Researcher: The site on this DUF4259 domain-containing protein mixes acidic side chains, hydrophobic helix surfaces and loop backbone. A binder has to cover the greasy parts without leaving polar groups stranded away from water. Ours is a nanobody, numbered sequentially along its chain.

The target sequence is MGAWGYGNFENDIVLDWVEDLLDTQDLRLISESINTVLDDSYLDAATASIAVGAIEILAAMQNRPGTEDYDDELEDWINQHKGQGTNLLVTANEALGKILTISELKELWQESENYEDWVKTIKELEERLIL

The starting nanobody is QVQLVESGGGMVQPGGSLRLSCAASGFTFRLYDMSWVRRAPGKGPEWVSVISAKGGTTSYADSVEGRFTISRDNAKNTLYLQMNSLKPEDTALYYCARLVEVYGLSSAYWGQGTQVTVSS

Predicted complex (target, then binder):
Amino acid sequence: MGAWGYGNFENDIVLDWVEDLLDTQDLRLISESINTVLDDSYLDAATASIAVGAIEILAAMQNRPGTEDYDDELEDWINQHKGQGTNLLVTANEALGKILTISELKELWQESENYEDWVKTIKELEERLIL
Amino acid sequence: QVQLVESGGGMVQPGGSLRLSCAASGFTFRLYDMSWVRRAPGKGPEWVSVISAKGGTTSYADSVEGRFTISRDNAKNTLYLQMNSLKPEDTALYYCARLVEVYGLSSAYWGQGTQVTVSS
Repeated sequence: MGAWGYGNFENDIVLDWVEDLLDTQDLRLISESINTVLDDSYLDAATASIAVGAIEILAAMQNRPGTEDYDDELEDWINQHKGQGTNLLVTANEALGKILTISELKELWQESENYEDWVKTIKELEERLIL
Repeated sequence: QVQLVESGGGMVQPGGSLRLSCAASGFTFRLYDMSWVRRAPGKGPEWVSVISAKGGTTSYADSVEGRFTISRDNAKNTLYLQMNSLKPEDTALYYCARLVEVYGLSSAYWGQGTQVTVSS
């Protein structure tokens, strides 16, 4: 039997999305992930997690990366797209606001000891988008 | 508001077939691996099968491998379980499940289940 509610899909969702991104030459997947957050549907954990990852990549493309290490292939992709996507920054900021207020990802973090640290991380990302 | 609604259960004789469906809503179905789990009378839950988000990878419990086939249609937000060569021990309430772990945080959603009864 597989794991009961455990481990089958952690990181695979975001990693699978990144693998798809690396096969692209444009920003379509980044813009789609951000716009999907802003739909009127319930914002599930996978959709929110992908959007945070996409927005971190967007910030790195503006030379404002966070502290996380990227693997070499993703770093190369980001370097190839430096300076692109400035038209997405306002929408990305709106998406982070929604993720903080009405997402399944927020609900999951609220049940943990690390909710306040997660909120700080998202707000720090918001600040990097505005510079 | 994750919703999972199973259907397709019923009574069937040994050796028969049934096809279960699970209609998913309230989340982005194509991003999640999906599972079938069953609960036989007087027993705890038993994992039956899992299919990857894109449908490329499947896995089965030993007791059903070769007889059951899991599949999905991401355009219709629907998960399926084709059950062939049914045996009395397959009698159970069958649940569609969305099981996810993100950053070490676990979430599990189950439908109400659909009853499968295999008897003479």

Modeller: Everything said here about structure and binding comes from computed predictions, with nothing measured. Each variant is compared with the parent sequence, meaning the best design so far, and all substitutions are in the binder.

Researcher: Is the variant with p.Lys54Arg and p.Thr57Arg in CDR2 and p.Glu101Ser in CDR3 a tighter or a looser binder?

Modeller: Looser, by prediction. Arg54 keeps the lysine's salt bridge to target Asp20 and adds packing and a hydrogen bond at target Asp16. Binder position 57 stays out of contact, and 101 still only grazes target Asn11. Binder Ser107 loses its hydrogen bond to target Glu104, which may contribute, but no single substitution can be blamed.

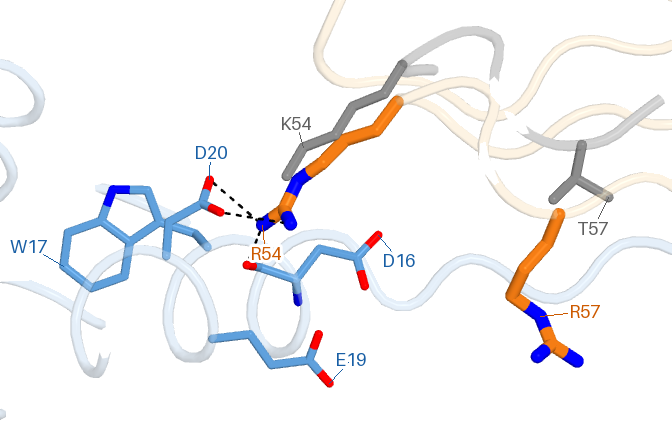
p.Lys54Arg and p.Thr57Arg, with old side chains in gray, new ones in orange, and target Asp16, Glu19 and Asp20 in blue. Dashes in these pictures mark polar contacts in a single prediction; some don't hold up in repeat predictions, and the text doesn't count them.

Researcher: Would p.Lys54His with p.Glu101Asp improve our hit?

Modeller: No, it is a predicted setback. His54 gives up the salt bridge to target Asp20, while binder Asp101 merely brushes target Glu10 and Asn11. Losing a charge pair on this acidic surface is a plausible cost.

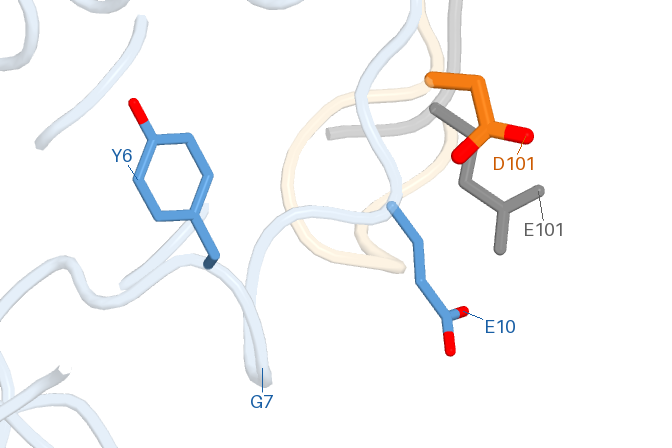
p.Glu101Asp with target Tyr6, Gly7 and Glu10.

Researcher: Does p.Lys54His with p.Val102Trp in CDR3 make a stronger binder?

Modeller: No, it is modelled as weaker. Val102 hardly reaches target Ser49 and Leu105, whereas tryptophan lies against both, plus target Gly2, Ala3, Asn11, Ile13, Leu108 and Trp109. The binder shifts, gaining backbone hydrogen bonds to target Ala3. However, it loses the bridge to target Asp20, and binder Gln1, Tyr103 and Ser107 lose contacts with target Tyr42, Leu105 and Glu104, respectively. The gains apparently fail to cover the losses.

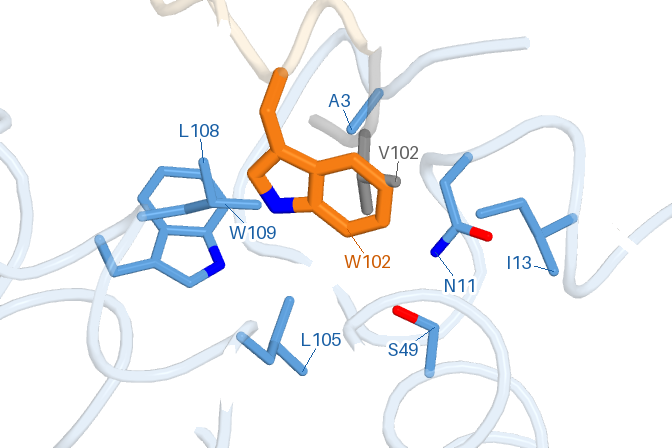
p.Val102Trp with target Ala3, Ile13, Leu105, Leu108 and Trp109.

Researcher: Should I worry about p.Asp33Tyr in CDR1 with p.Tyr103Val and p.Gly104Asn in CDR3?

Modeller: Yes, binding is predicted to worsen greatly, and no reliable bound arrangement emerges. In the parent sequence, Tyr103 rests on target Leu105 and Trp109, while binder Asp33 and Gly104 have no lasting contacts. Removing the aromatic ring or the glycine's flexibility could each matter.

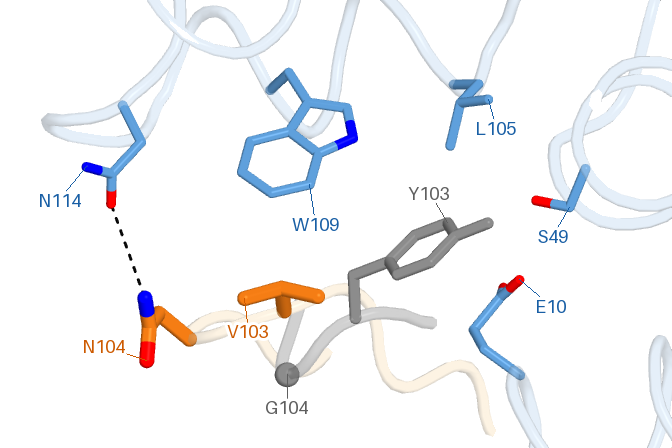
p.Tyr103Val and p.Gly104Asn with target Leu105, Trp109 and Asn114.

Researcher: Suppose someone puts p.Phe27Lys and p.Tyr32Glu into CDR1. Is that an upgrade?

Modeller: No, a large predicted downgrade, with the binder's placement uncertain. Both original rings lean on target Asp44. Binder Tyr32 also hydrogen-bonds to that aspartate and to the backbone of target Ala45 and Ala46. Glutamate would replace a hydrogen-bond donor with a negative charge beside an acid, probably a poor trade.

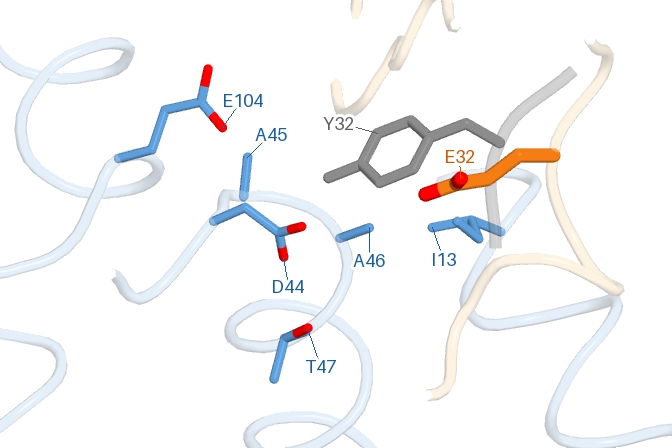
p.Tyr32Glu with target Ile13, Asp44, Ala45 and Ala46.

Researcher: Is binding tighter or looser with p.Leu99Lys and p.Leu105Phe in CDR3?

Modeller: Much looser in the prediction, which settles on no dependable complex. Binder Leu105 originally sits against target Leu108 and Trp109, and binder Leu99 has no stable target partner. The larger ring might crowd the interface, or the new charge might disturb the loop.

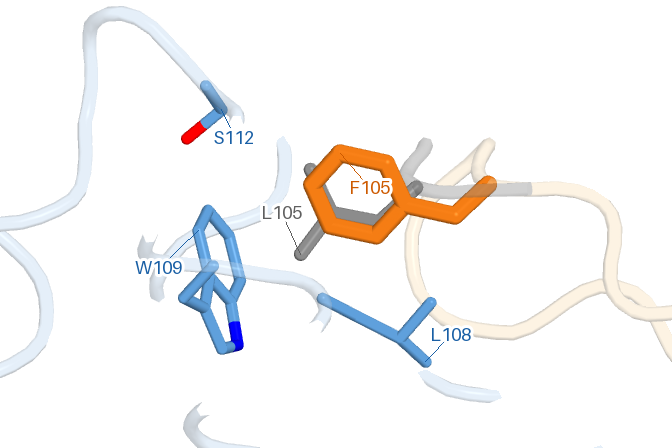
p.Leu105Phe with target Leu108, Trp109 and Ser112.

Researcher: Would switching to p.Val100Asn and p.Leu105Met, in the same loop, improve our hit?

Modeller: No, a major computed setback. Binder Val100, which skims target Ile13, turns polar, and the leucine against target Leu108 and Trp109 becomes a more flexible chain. Without a trustworthy new structure, the cause stays open.

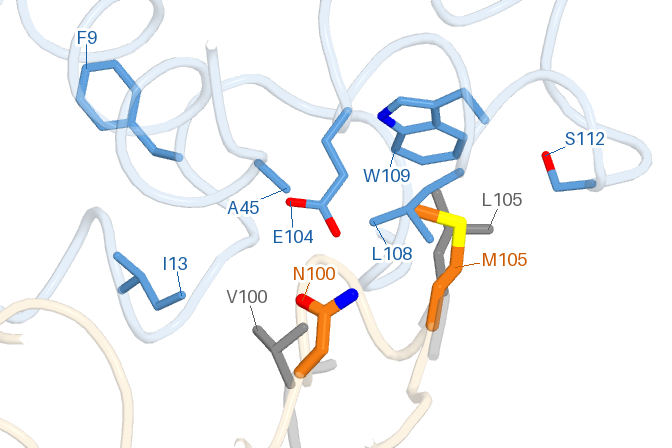
p.Leu105Met and p.Val100Asn with target Ile13, Leu108 and Trp109.

Researcher: Is the variant with p.Thr28Ser in CDR1, p.Val100His and p.Glu101His stronger?

Modeller: No, it is predicted to be far weaker and cannot be placed with confidence. Binder Thr28 originally hydrogen-bonds to target Asp44 and Thr47, while binder positions 100 and 101 make only glancing contact. Serine retains the hydroxyl, so the histidines seem likelier suspects, though neither is isolated.

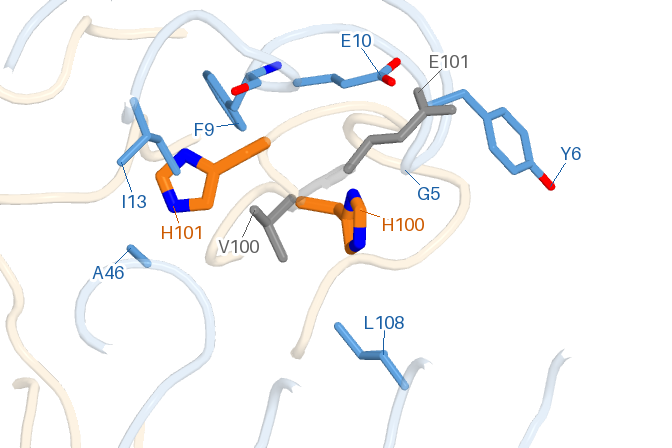
p.Glu101His and p.Val100His laid onto the parent sequence's pose, with target Tyr6, Phe9, Glu10 and Ile13.

Researcher: Should p.Asp33Lys with the CDR3 substitutions p.Arg98Leu and p.Ser106Ala concern me?

Modeller: Yes, expected binding falls sharply, leaving no clear docking position. Binder Asp33 and Ser106 have little or no target contact beforehand, but Arg98 forms a salt bridge with target Glu104. Leucine cannot supply that charge, which may explain part of the fall.

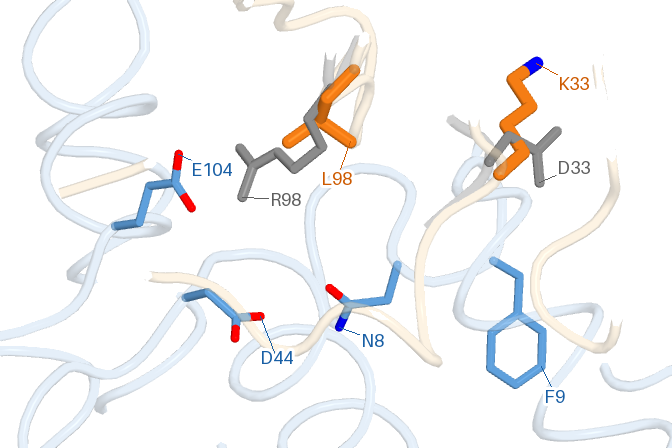
p.Arg98Leu and p.Asp33Lys with target Asn8, Phe9, Asp44 and Glu104.

Researcher: Would p.Asp33Ile with p.Lys54Met be an upgrade?

Modeller: No, a steep predicted downgrade, with the complex unresolved. Methionine cannot reproduce the lysine's bridge to target Asp20. Binder Asp33 has no steady target partner, so contacts cannot explain any cost of replacing it.

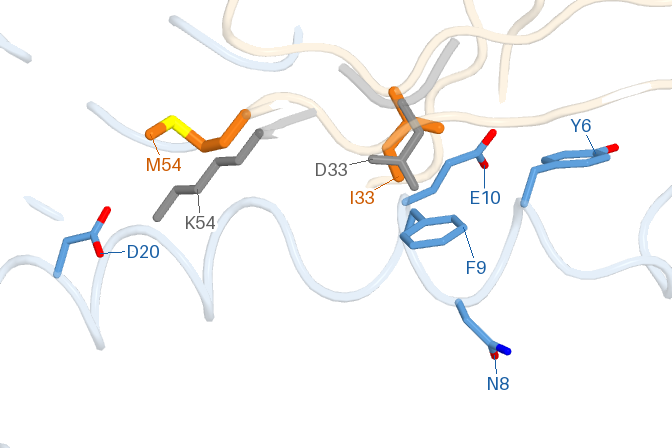
p.Asp33Ile and p.Lys54Met with target Tyr6, Phe9, Glu10 and Asp20.

Researcher: Is the combination of p.Lys54His, p.Val102Trp and p.Leu105Val tighter or looser?

Modeller: Tighter, by prediction, and it becomes the parent sequence. His54 now only brushes target Asp20, but binder Trp102 spreads across target Gly2, Ala3, Asn11, Ile13, Leu105, Leu108 and Trp109. Binder position 105 moves from target Leu108 and Trp109 to Glu111 and Ser112. The pose adjusts, bringing binder Tyr32, Asp33 and Val100 against target Met1.

Only p.Leu105Val separates this from the earlier histidine and tryptophan variant, so it makes the difference in this background. The shorter side chain may leave room for the tryptophan.

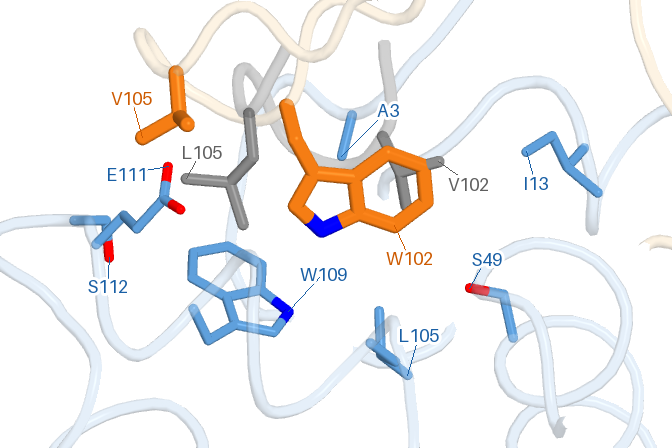
p.Val102Trp and p.Leu105Val with target Ile13, Leu105, Trp109, Glu111 and Ser112.

Researcher: Would adding p.Tyr103Phe and p.Ser107Asp in CDR3 improve that parent sequence?

Modeller: No, it is a large modelled setback. Phe103 keeps the tyrosine's backbone hydrogen bond to target Ala3 and its packing against target Trp4, Gly5, Trp109 and Asn114. Where binder Ser107 scarcely touches, Asp107 presses on target Leu108 and brings a negative charge near target Glu104. Binder Trp102 also loses target Gly2 and Asn11. Repulsion is the likeliest explanation, though the substitutions come together.

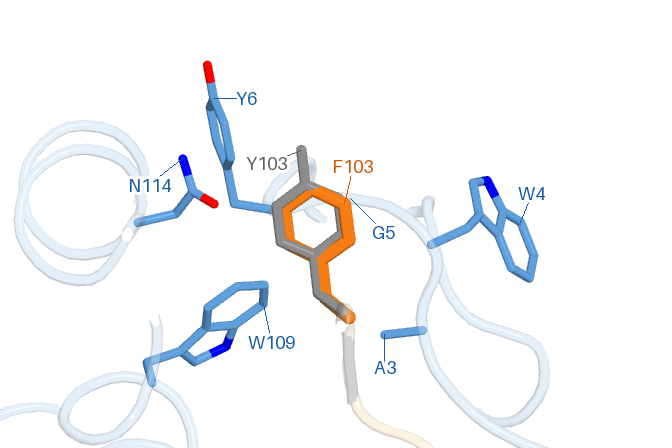
p.Tyr103Phe with target Ala3, Trp4, Gly5, Trp109 and Asn114.

Researcher: Is the p.Val100Ile and p.Glu101Asp variant stronger than the parent sequence?

Modeller: Yes, it is predicted to be stronger, and both substitutions carry forward. Ile100 lies against target Met1 as valine does, and binder Asp101 keeps the backbone-to-backbone hydrogen bonds with target Met1 and Ala3. Isoleucine might fit more snugly, but the unchanged contacts do not explain the gain.

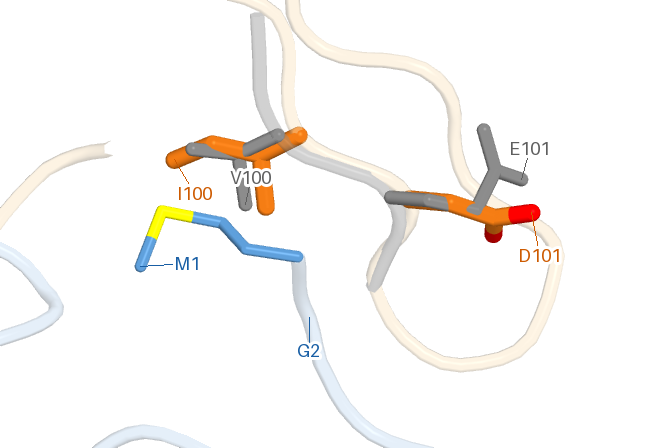
p.Glu101Asp and p.Val100Ile with target Met1 and Gly2.

Researcher: Should I worry about p.Gly26Leu in CDR1 with p.Asp101Met?

Modeller: Yes, binding is expected to worsen. Binder position 26 still just grazes target Tyr42, and binder Met101 preserves the backbone bonds to target Met1 and Ala3. The contacts offer no reason, although loop shape could be involved.

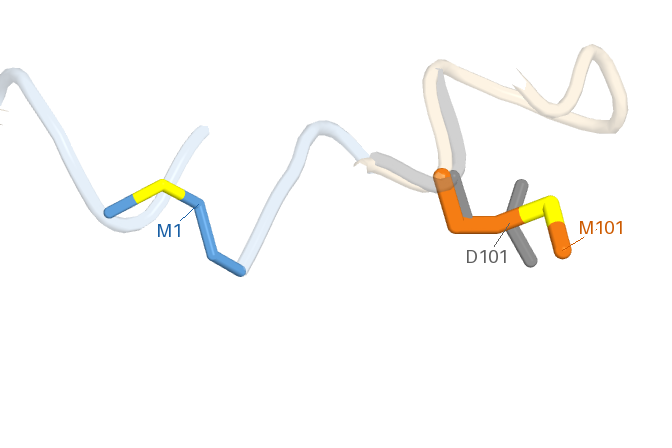
p.Asp101Met with target Met1.

Researcher: Suppose someone swaps in p.Thr28His and p.Trp102Met. Is that an upgrade?

Modeller: No, a large computed downgrade. His28 keeps the backbone bond to target Asp44 but trades threonine's side-chain hydrogen bonds to target Asp44 and Thr47 for one to Asp40. Binder Met102 only skims target Ser49 and Leu105, and the binder shifts, pulling its Tyr32, Asp33 and Ile100 off target Met1. A thin, flexible chain probably cannot replace the broad indole ring.

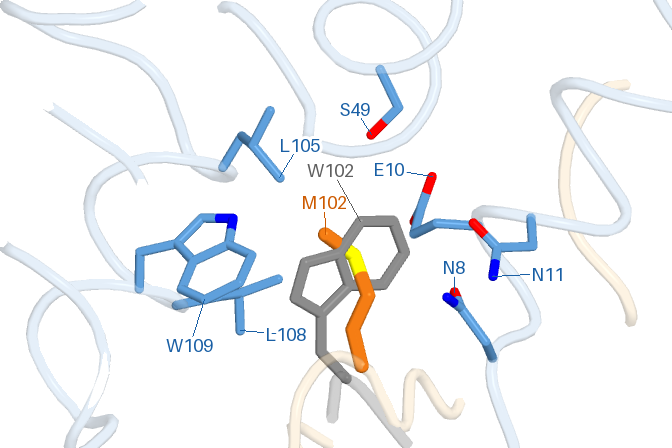
p.Trp102Met with target Asn11, Ser49, Leu105, Leu108 and Trp109.

Researcher: Does p.Tyr32Asn with p.Trp102Asp bind more tightly or more loosely?

Modeller: Far more loosely, by prediction, with no credible bound geometry. The tyrosine's hydrogen bonds around target Asp44 and the tryptophan's wide packing are both at stake. Asparagine is probably too short to stand in, and aspartate would be costly to bury among the target's leucines.

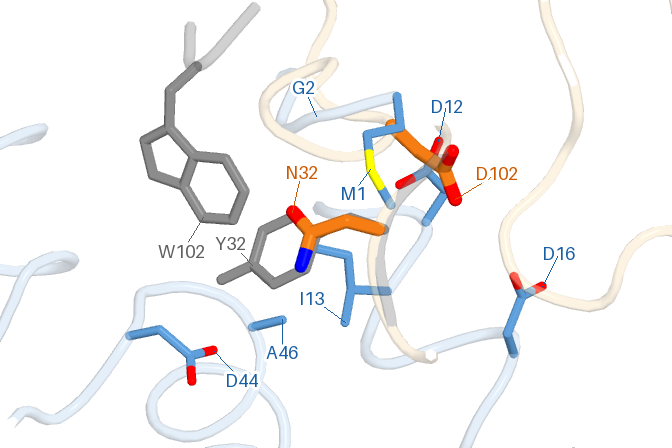
p.Trp102Asp and p.Tyr32Asn laid onto the parent sequence's pose, with target Met1, Ile13, Asp44 and Ala46.

Researcher: Would p.Thr28Ser with p.Gly55Arg in CDR2 improve our hit?

Modeller: Yes, a predicted improvement, and both join the parent sequence. Ser28 preserves threonine's hydrogen bonds to target Asp44 and Thr47. Where glycine has no partner, binder Arg55 forms a salt bridge with target Glu19, and neighbouring binder His54 gains packing against target Asp16. The new charge pair on this acidic helix is a plausible cause, though it is not isolated.

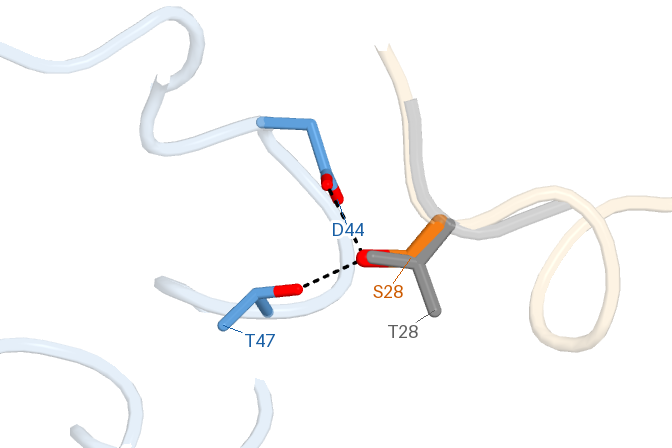
p.Thr28Ser with target Asp44 and Thr47.

Researcher: Is the p.His54Arg and p.Trp102Leu variant a stronger binder?

Modeller: No, it is modelled as much weaker. Arg54 replaces histidine's hydrogen bond to target Asp20 with salt bridges to target Glu19 and Asp20. Yet binder Leu102 retains only target Leu108 and Trp109 from the tryptophan's partners. Binder Ile100 picks up target Leu108, but binder Tyr32 and Asp33 leave target Met1. Extra charge pairing apparently cannot make up for the lost packing.

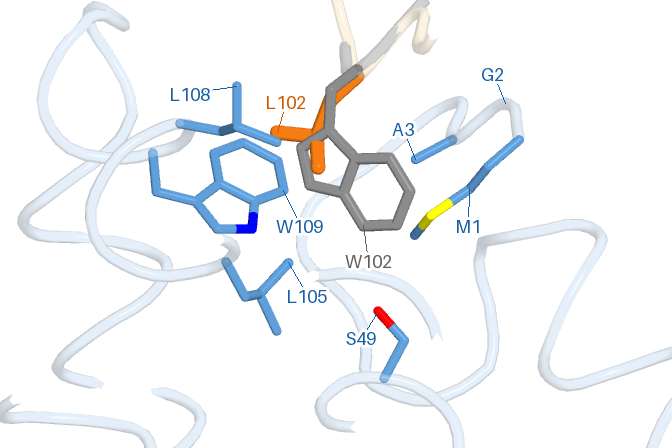
p.Trp102Leu with target Met1, Ala3, Leu105, Leu108 and Trp109.

Researcher: Which design is best overall?

Modeller: The one carrying p.Thr28Ser, p.Lys54His, p.Gly55Arg, p.Val100Ile, p.Glu101Asp, p.Val102Trp and p.Leu105Val. Its predicted binding is far better than the starting nanobody's, and its interface is modelled with confidence.

Its sequence is QVQLVESGGGMVQPGGSLRLSCAASGFSFRLYDMSWVRRAPGKGPEWVSVISAHRGTTSYADSVEGRFTISRDNAKNTLYLQMNSLKPEDTALYYCARLIDWYGVSSAYWGQGTQVTVSS

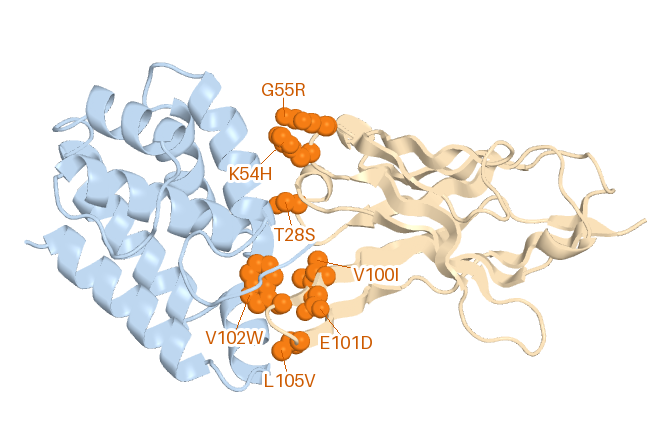
The whole final complex, with the target pale blue, the binder pale orange and side chains that differ from the start as orange spheres.

Researcher: So what does this target want from a binder?

Modeller: In CDR3, the predictions favor a broad aromatic, Trp102, spanning the target's N-terminus and hydrophobic helix face, paired with a small valine at binder position 105. Around it, binder Ile100 covers target Met1, the backbones of binder Asp101 and Tyr103 bond to the target's first residues, and binder Arg98 pairs with target Glu104.

In CDR1, they favor Tyr32 and a small hydroxyl side chain at 28, both hydrogen-bonding to target Asp44. In CDR2, they favor His54 and Arg55 facing target Asp16, Glu19 and Asp20.

They argue against shrinking binder Trp102, replacing its Tyr32, Asp33 or Arg98, or placing an acid near target Glu104, although those warnings all come from combined substitutions. Added contacts alone are a poor guide, since even the tryptophan appears in a variant with worse predicted binding when binder position 105 remains leucine.